# Reading a Nanobody Interface on Acyl Carrier Protein

## The starting design and how it sits

The target is acyl carrier protein, the small acidic protein that carries growing chains during fatty acid synthesis. The binder is a nanobody of 116 residues, which meets its target mainly through three loops. Residues are numbered sequentially along each chain, not by an antibody scheme.

Target sequence: MEKTMEREEIIETIKGFLVEEFEVEEDLIEPNANLKETLDLDSLDYVDLVVIIESHFGFKVTAEDFTDIHTFEDFYNFVNNRLNG

Starting nanobody: EVQLVESGGGLVQAGGSLGLSCSASGLDVGRYANGWYRQAPGKQREFVARITIRGRIKYADTVKGRFTISRDNAKNTVYLQMNSLKPEDTAVYYCSSDLPSGREYWGQGTLVTVSS

Backbone model:
Amino acid sequence: MEKTMEREEIIETIKGFLVEEFEVEEDLIEPNANLKETLDLDSLDYVDLVVIIESHFGFKVTAEDFTDIHTFEDFYNFVNNRLNG
Amino acid sequence: EVQLVESGGGLVQAGGSLGLSCSASGLDVGRYANGWYRQAPGKQREFVARITIRGRIKYADTVKGRFTISRDNAKNTVYLQMNSLKPEDTAVYYCSSDLPSGREYWGQGTLVTVSS
């Protein structure tokens, strides 16, 4: 059985792949910052993000899952709920 | 079962070129960051090149401008083109498929020998 990820580990993992894959400055990844605006996401970028999330965390997501994800805090909560909830 | 198999190693004169391939089975290379590392006898394994899921590329300073990593998702293969080879490039070259938070996969290595 693989261990359940702690919230801090989830946040570090997400920040890591956002910096590496989207070249965003880590300092801009603030809990209250808007995810789409900070990463300059378009519809094609969500396709990439879906693949990246599945690769890192092992669960499937769809573009519809992002409808209610506005901030990085929302993103962390979404992932935490899928892994631990 | 995940398998990464390197090929293309051999003996080459300094200044020459060599192309390495890494064929994957049991995983899709496009879902991982893929890399090349090398280990010379008696030395620590060192980073050579990396290509991310989105296709962003990094090189070790010692190989920039001489080596090129590429990936063909349809063939499930990662490549390393090595040009202007030097004796200090002599090493066993390993390909990898990994994620910072995930499981690492490594090939068995292919020997590259650069004669002076």

All structures and changes in binding described here are computed by a prediction model; none has been measured at the bench, and whether any of these designs really binds is unknown.

In the starting model, the second loop does much of the work. Binder Arg54 forms salt bridges with target Asp45 and Asp48, hydrogen-bonds to the backbone of Glu21, and lies against Glu21, Phe22, Asp48 and Ile52. Around it, Arg50 pairs with Glu20, Thr52 hydrogen-bonds to Glu21, Ile53 covers Ile52, and Arg56 pairs with Glu23. From the first loop, Arg31 forms a salt bridge with Glu54. From the third, Leu99 and Pro100 rest on His56, and Ser101 touches Thr13.

Each candidate below carries one swap and is compared with the parent, meaning the best design so far. Try to guess each result from the heading before reading on.

## Tyrosine in place of Ile53

With tyrosine in place of Ile53, predicted affinity decreases, and the parent stays as it is. Ile53 sits in the second loop, where its backbone hydrogen-bonds to target Glu21 and its side chain covers Ile52. For the tyrosine candidate, the model finds no placement it trusts, so no new contacts can be read. A likely reason is size: a bulky aromatic ring may not fit where the smaller isoleucine does.

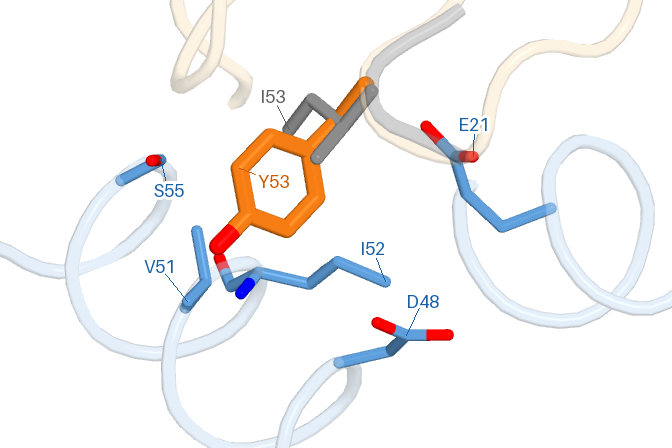
Tyrosine in place of Ile53, laid onto the earlier design's pose, with the old side chain gray, the new one orange, and target Glu21, Asp48, Val51, Ile52 and Ser55 blue. The close-ups each come from a single predicted structure, whose polar contacts are dashed; the discussion ignores those that don't recur across predictions.

## Aspartate in place of Leu99

Predicted affinity also decreases when aspartate replaces Leu99, so the starting design remains the parent. Leu99 belongs to the third loop and lies against target Ser55 and His56. Its replacement leaves the model without a dependable pose. Aspartate gives up leucine's greasy surface and brings a negative charge to an already acidic protein, which probably suits this site poorly.

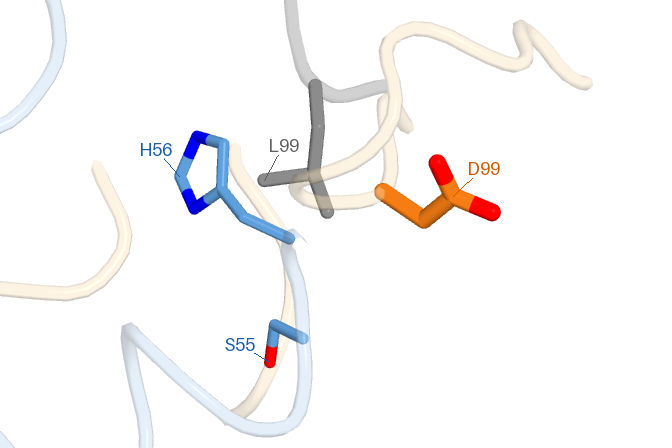
Aspartate in place of Leu99, laid onto the earlier design's pose, with target Ser55 and His56.

## Valine in place of Arg56

Here predicted affinity increases, and the valine candidate becomes the new parent. Arg56, in the second loop, has a salt bridge with target Glu23, a hydrogen bond to the backbone of Glu21, and packing against both residues. Valine keeps only the packing. Counting interactions would suggest the opposite result, so the contacts don't explain this gain. The useful lesson is that a visible salt bridge isn't always one the design depends on.

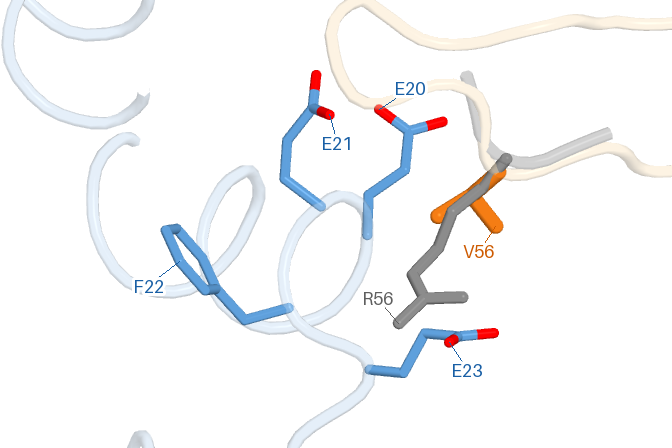
Valine in place of Arg56, with target Glu20, Glu21, Phe22 and Glu23.

## Histidine in place of Tyr32

Histidine in place of Tyr32 brings a large increase in predicted affinity, and this candidate is the next parent. Tyr32, in the first loop, has no steady contact with the target, whereas His32 hydrogen-bonds to target Ser55.

The surroundings shift too. Arg31 and Ile53 now reach Val51, and Thr52 lies against Glu21, while Leu99 loses Ser55 and His56 and Pro100 loses His56. The smaller, polar ring may let the first two loops settle closer, but the model can't say how much of the gain comes from the new hydrogen bond and how much from the rearrangement.

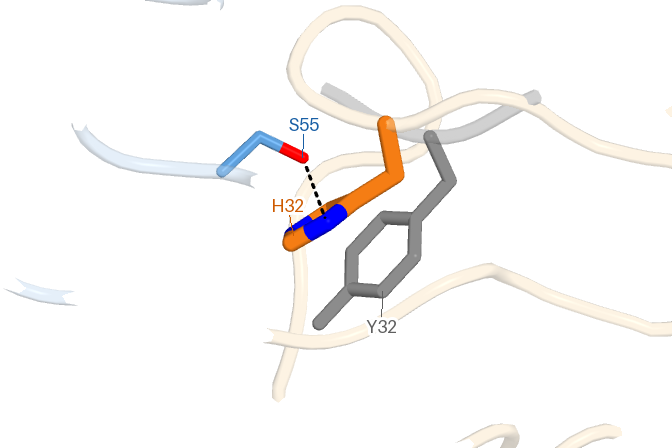
Histidine in place of Tyr32, with target Ser55.

## Lysine in place of Arg54

Predicted affinity decreases greatly with lysine in place of Arg54, and the parent is kept. This is the arginine that bridges Asp45 and Asp48 and holds the backbone of Glu21. Lysine preserves the positive charge, yet the model no longer commits to a binding pose. Charge alone therefore seems insufficient; arginine's greater capacity for hydrogen bonding probably matters as well.

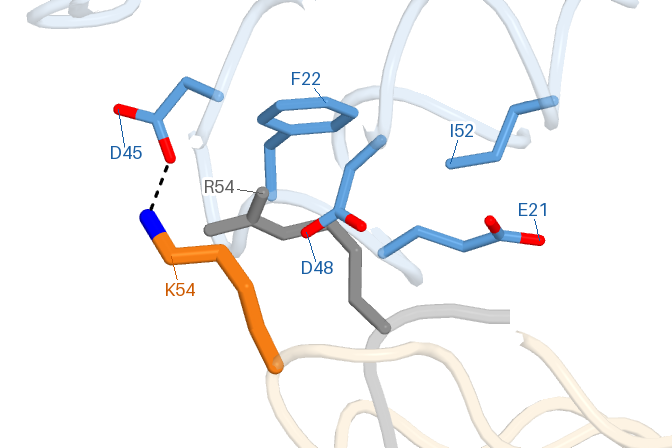
Lysine in place of Arg54, with target Glu21, Phe22, Asp45, Asp48 and Ile52.

## Methionine in place of Ile53

Methionine at position 53 also causes a large drop in predicted affinity, so isoleucine stays. The surprise is that the residue's own contacts don't change: its backbone still hydrogen-bonds to target Glu21, and its side chain still meets Val51 and Ile52.

The differences lie in the third loop, where Ser101 loses a backbone-to-backbone hydrogen bond with His56 and Pro100 trades Gly58 for His56. These losses may contribute, but they don't clearly account for so large a decrease.

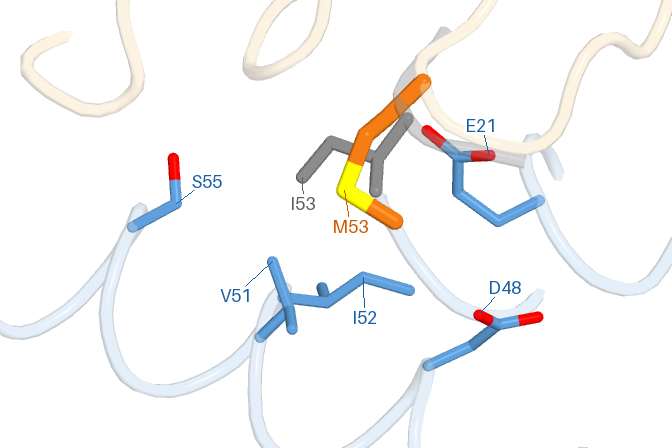
Methionine in place of Ile53, with target Glu21, Asp48, Val51, Ile52 and Ser55.

## Glutamine in place of Arg54

Glutamine in place of Arg54 again lowers predicted affinity greatly, and the parent is unchanged. Glutamine can still form hydrogen bonds but has no charge with which to answer Asp45 and Asp48. The model gives no reliable arrangement for this candidate. Set beside lysine, it suggests that neither the charge nor the polarity of arginine is enough by itself.

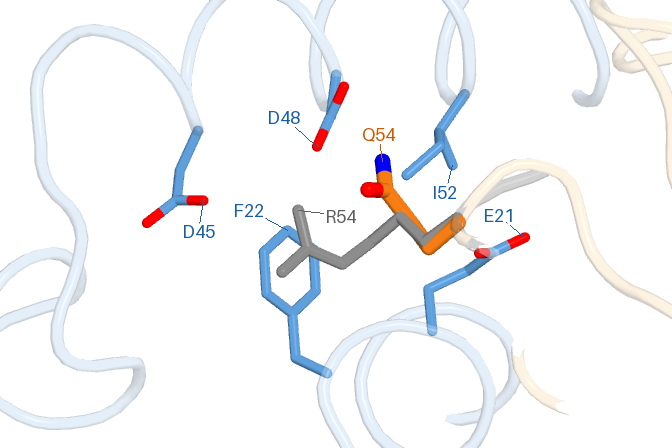
Glutamine in place of Arg54, laid onto the earlier design's pose, with target Glu21, Phe22, Asp45, Asp48 and Ile52.

## Valine in place of Arg54

With valine at position 54, the predicted loss of affinity is large once more, and Arg54 remains in the parent. Valine is short and uncharged, so its side chain can supply neither the salt bridges to the two aspartates nor the hydrogen bond to the backbone of Glu21. That probably explains why no trustworthy pose emerges. The same swap from arginine to valine was favorable two positions along, at residue 56: position matters more than residue type.

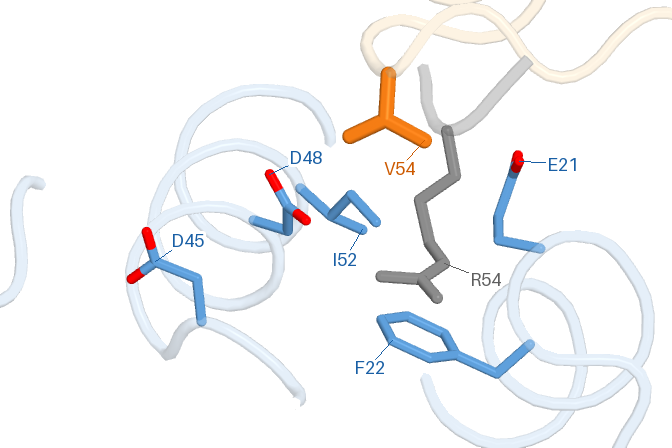
Valine in place of Arg54, with target Glu21, Phe22, Asp45, Asp48 and Ile52.

## Threonine in place of Ser101

Threonine in place of Ser101 leaves predicted affinity essentially unchanged, and the parent keeps its serine. This third-loop residue has a backbone-to-backbone hydrogen bond with target His56, which survives the swap. Threonine's extra methyl group adds a contact with Lys3, in a target loop, but this small addition seems too little to shift the prediction.

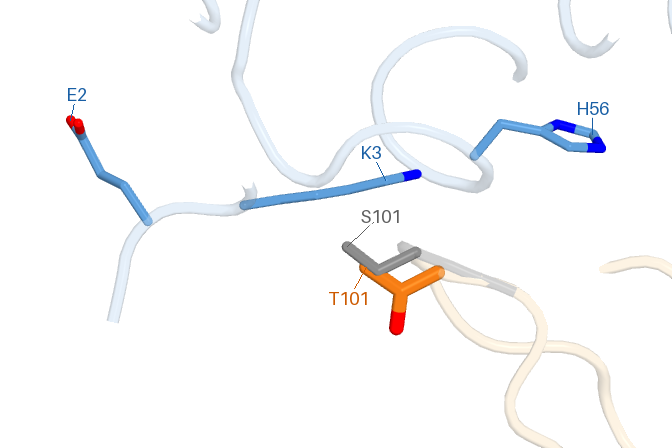
Threonine in place of Ser101, with target Glu2, Lys3 and His56.

## Leucine in place of Ser101

Leucine at the same position increases predicted affinity, and the candidate becomes the new parent. The backbone hydrogen bond with His56 is again preserved, while the side chain now covers target Lys3, Met5 and Phe57. A larger hydrophobic side chain can bury more surface beside Met5 and Phe57 than serine or threonine can, which is a reasonable explanation for the gain.

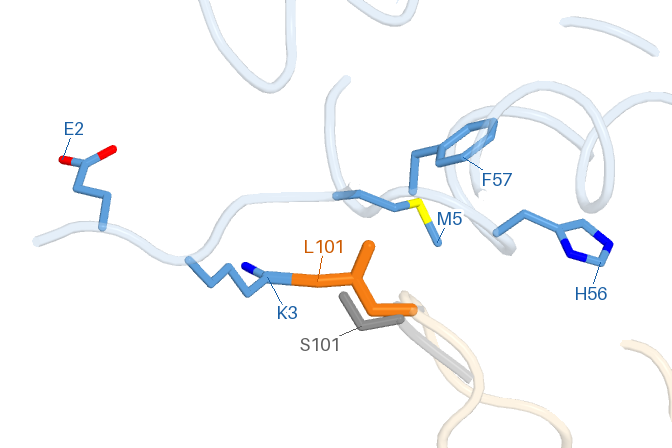
Leucine in place of Ser101, with target Glu2, Lys3, Met5, His56 and Phe57.

## Asparagine in place of Pro100

Predicted affinity decreases when asparagine replaces Pro100, so the parent stands. Pro100 rests on target Phe57 and Gly58. Asparagine turns instead to Ser55 and His56, and hydrogen-bonds to Ser55.

That new bond comes with losses nearby: Leu101 gives up Met5 and its backbone hydrogen bond with His56, and Arg50 no longer lies against Glu20. The polar side chain's gain probably doesn't repay those disturbed neighbors.

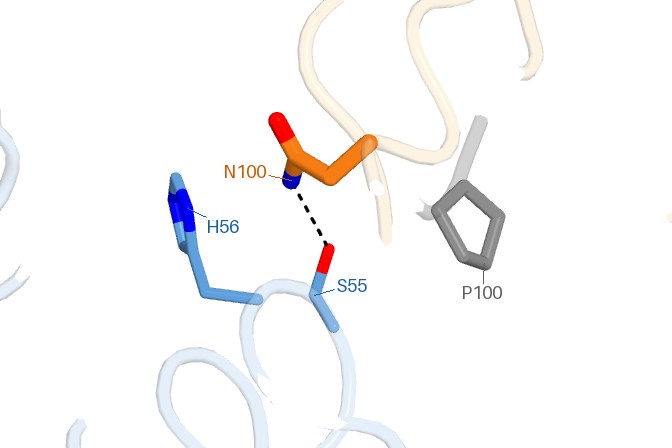
Asparagine in place of Pro100, with the old binder laid onto the new pose and target Ser55 and His56 drawn.

## Leucine in place of Arg54

Leucine in place of Arg54 produces another large decrease in predicted affinity, and the parent is retained. Leucine offers more greasy surface than valine but still no charge for Asp45 and Asp48. The model again fails to settle on a pose. Added hydrophobic bulk apparently can't stand in for arginine here.

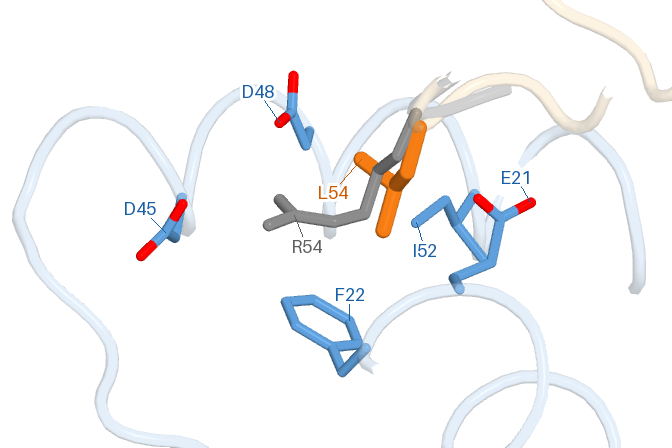
Leucine in place of Arg54, laid onto the earlier design's pose, with target Glu21, Phe22, Asp45, Asp48 and Ile52.

## Isoleucine in place of Pro100

Isoleucine in place of Pro100 decreases predicted affinity, and proline stays. The new residue has plenty of partners: it lies against target Thr13, Gly16, Phe17 and His56, and its backbone hydrogen-bonds to His56. Leu99 also regains Ser55 and His56, and Leu101 reaches Glu9.

In exchange, Arg31 and Ile53 lose Val51, and Arg50 loses its packing on Glu20. The likely lesson is that new contacts in the third loop don't make up for weakened ones in the first two.

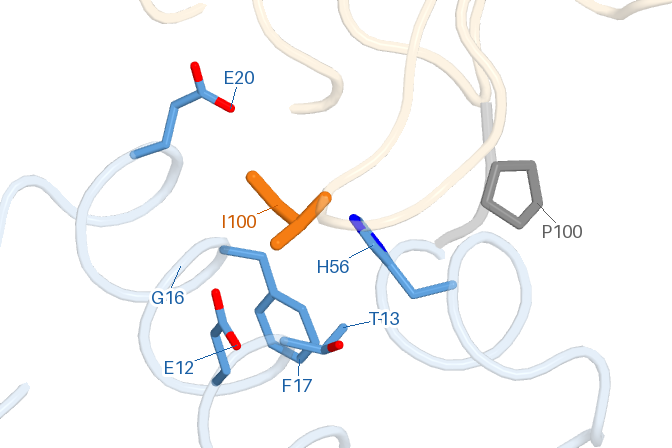
Isoleucine in place of Pro100, with the old binder laid onto the new pose and target Glu12, Thr13, Gly16, Phe17, Glu20 and His56 drawn.

## Lysine in place of Arg54, with Leu101 present

Lysine is placed at position 54 again, this time in a parent that carries Leu101, and predicted affinity still decreases greatly. The parent doesn't change. Arg54 makes the same contacts as before, and its lysine replacement again has no dependable pose. The added hydrophobic contact from Leu101 evidently doesn't compensate, which supports the earlier inference that positive charge alone can't do this job.

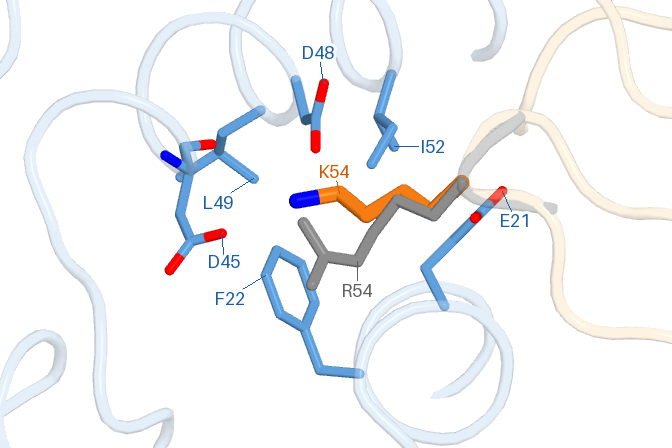
Lysine in place of Arg54, laid onto the earlier design's pose, with target Glu21, Phe22, Asp45, Asp48, Leu49 and Ile52.

## Glutamate in place of Arg50

Glutamate in place of Arg50 greatly decreases predicted affinity, leaving the parent as it was. Arg50, in the second loop, packs against target Glu20 and forms a salt bridge with it. Glutamate reverses the charge, so attraction probably becomes repulsion. The model offers no confident placement for the result.

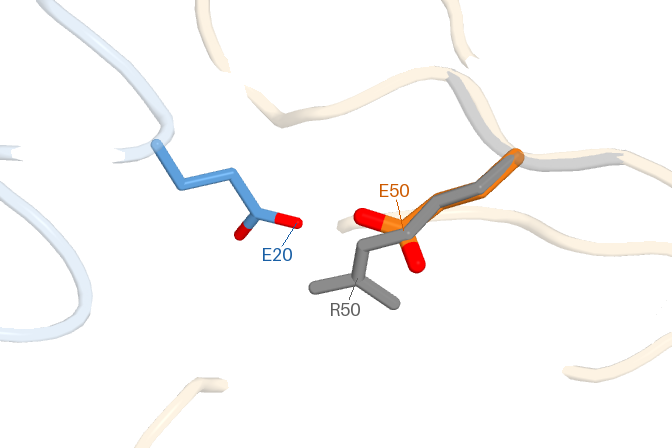
Glutamate in place of Arg50, laid onto the earlier design's pose, with target Glu20.

## Lysine in place of Thr52

Lysine in place of Thr52 also brings a large decrease in predicted affinity, and threonine is kept. Thr52 lies against target Glu20 and Glu21 and hydrogen-bonds to Glu21. A positive charge beside two glutamates sounds attractive, yet the model can't place this candidate reliably. Lysine's longer side chain may simply not fit where compact threonine does.

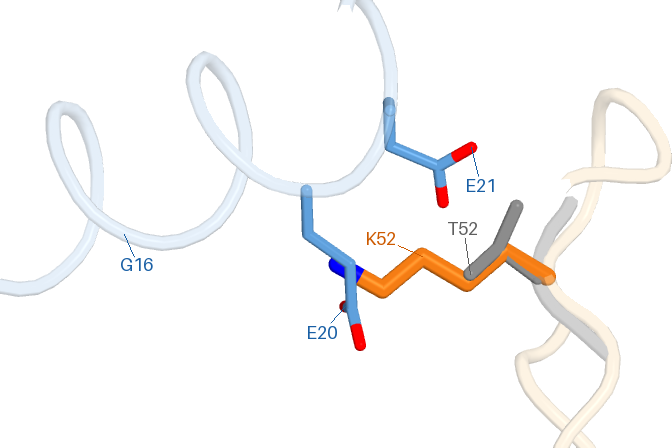
Lysine in place of Thr52, laid onto the earlier design's pose, with target Gly16, Glu20 and Glu21.

## The best design

The overall best is the parent carrying valine at 56, histidine at 32 and leucine at 101. Its predicted affinity is far higher than that of the starting design, and the model is confident in its interface.

Final nanobody: EVQLVESGGGLVQAGGSLGLSCSASGLDVGRHANGWYRQAPGKQREFVARITIRGVIKYADTVKGRFTISRDNAKNTVYLQMNSLKPEDTAVYYCSSDLPLGREYWGQGTLVTVSS

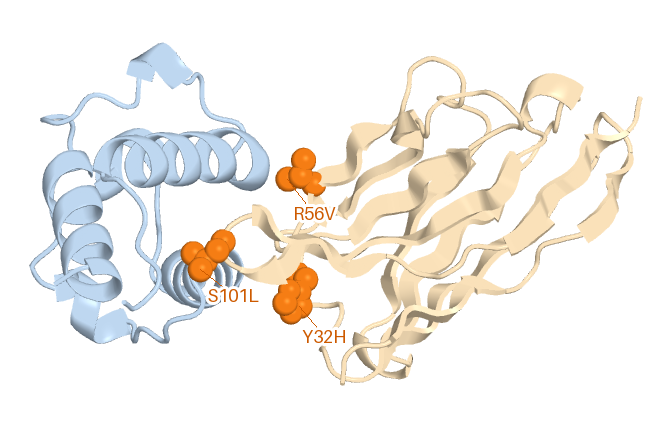
The whole final complex, with the target pale blue, the binder pale orange, and the side chains that differ from the start shown as orange spheres.

## What this target wants from a binder

The predictions favor a second loop built around arginine at position 54. It faces Asp45, Asp48 and the backbone of Glu21, and lysine, glutamine, valine and leucine all fail to replace it. Position 50 favors a positive charge opposite Glu20, and a negative one there is best avoided. Position 52 favors small, polar threonine over lysine, and position 53 favors isoleucine over tyrosine or methionine, although the methionine result isn't well explained.

Not every acidic neighbor needs a charged partner: position 56 favors valine over arginine, for reasons the contacts leave open. At position 32, histidine is preferred to tyrosine, but its hydrogen bond to Ser55 isn't among the final model's listed contacts, so the benefit may lie partly in how the loops settle. Arg31, which pairs with Glu54, was never varied.

In the third loop, position 101 favors a large hydrophobic side chain near Met5 and Phe57, while position 100 favors proline over asparagine or isoleucine. Aspartate at 99 looks unfavorable, though it was tried only in the starting design, where Leu99 still touched the target.

The broader advice is to match the acidic helices with well-placed arginines, give the hydrophobic patches side chains that fit, and judge a swap by what it does to the whole interface rather than by the number of contacts it adds.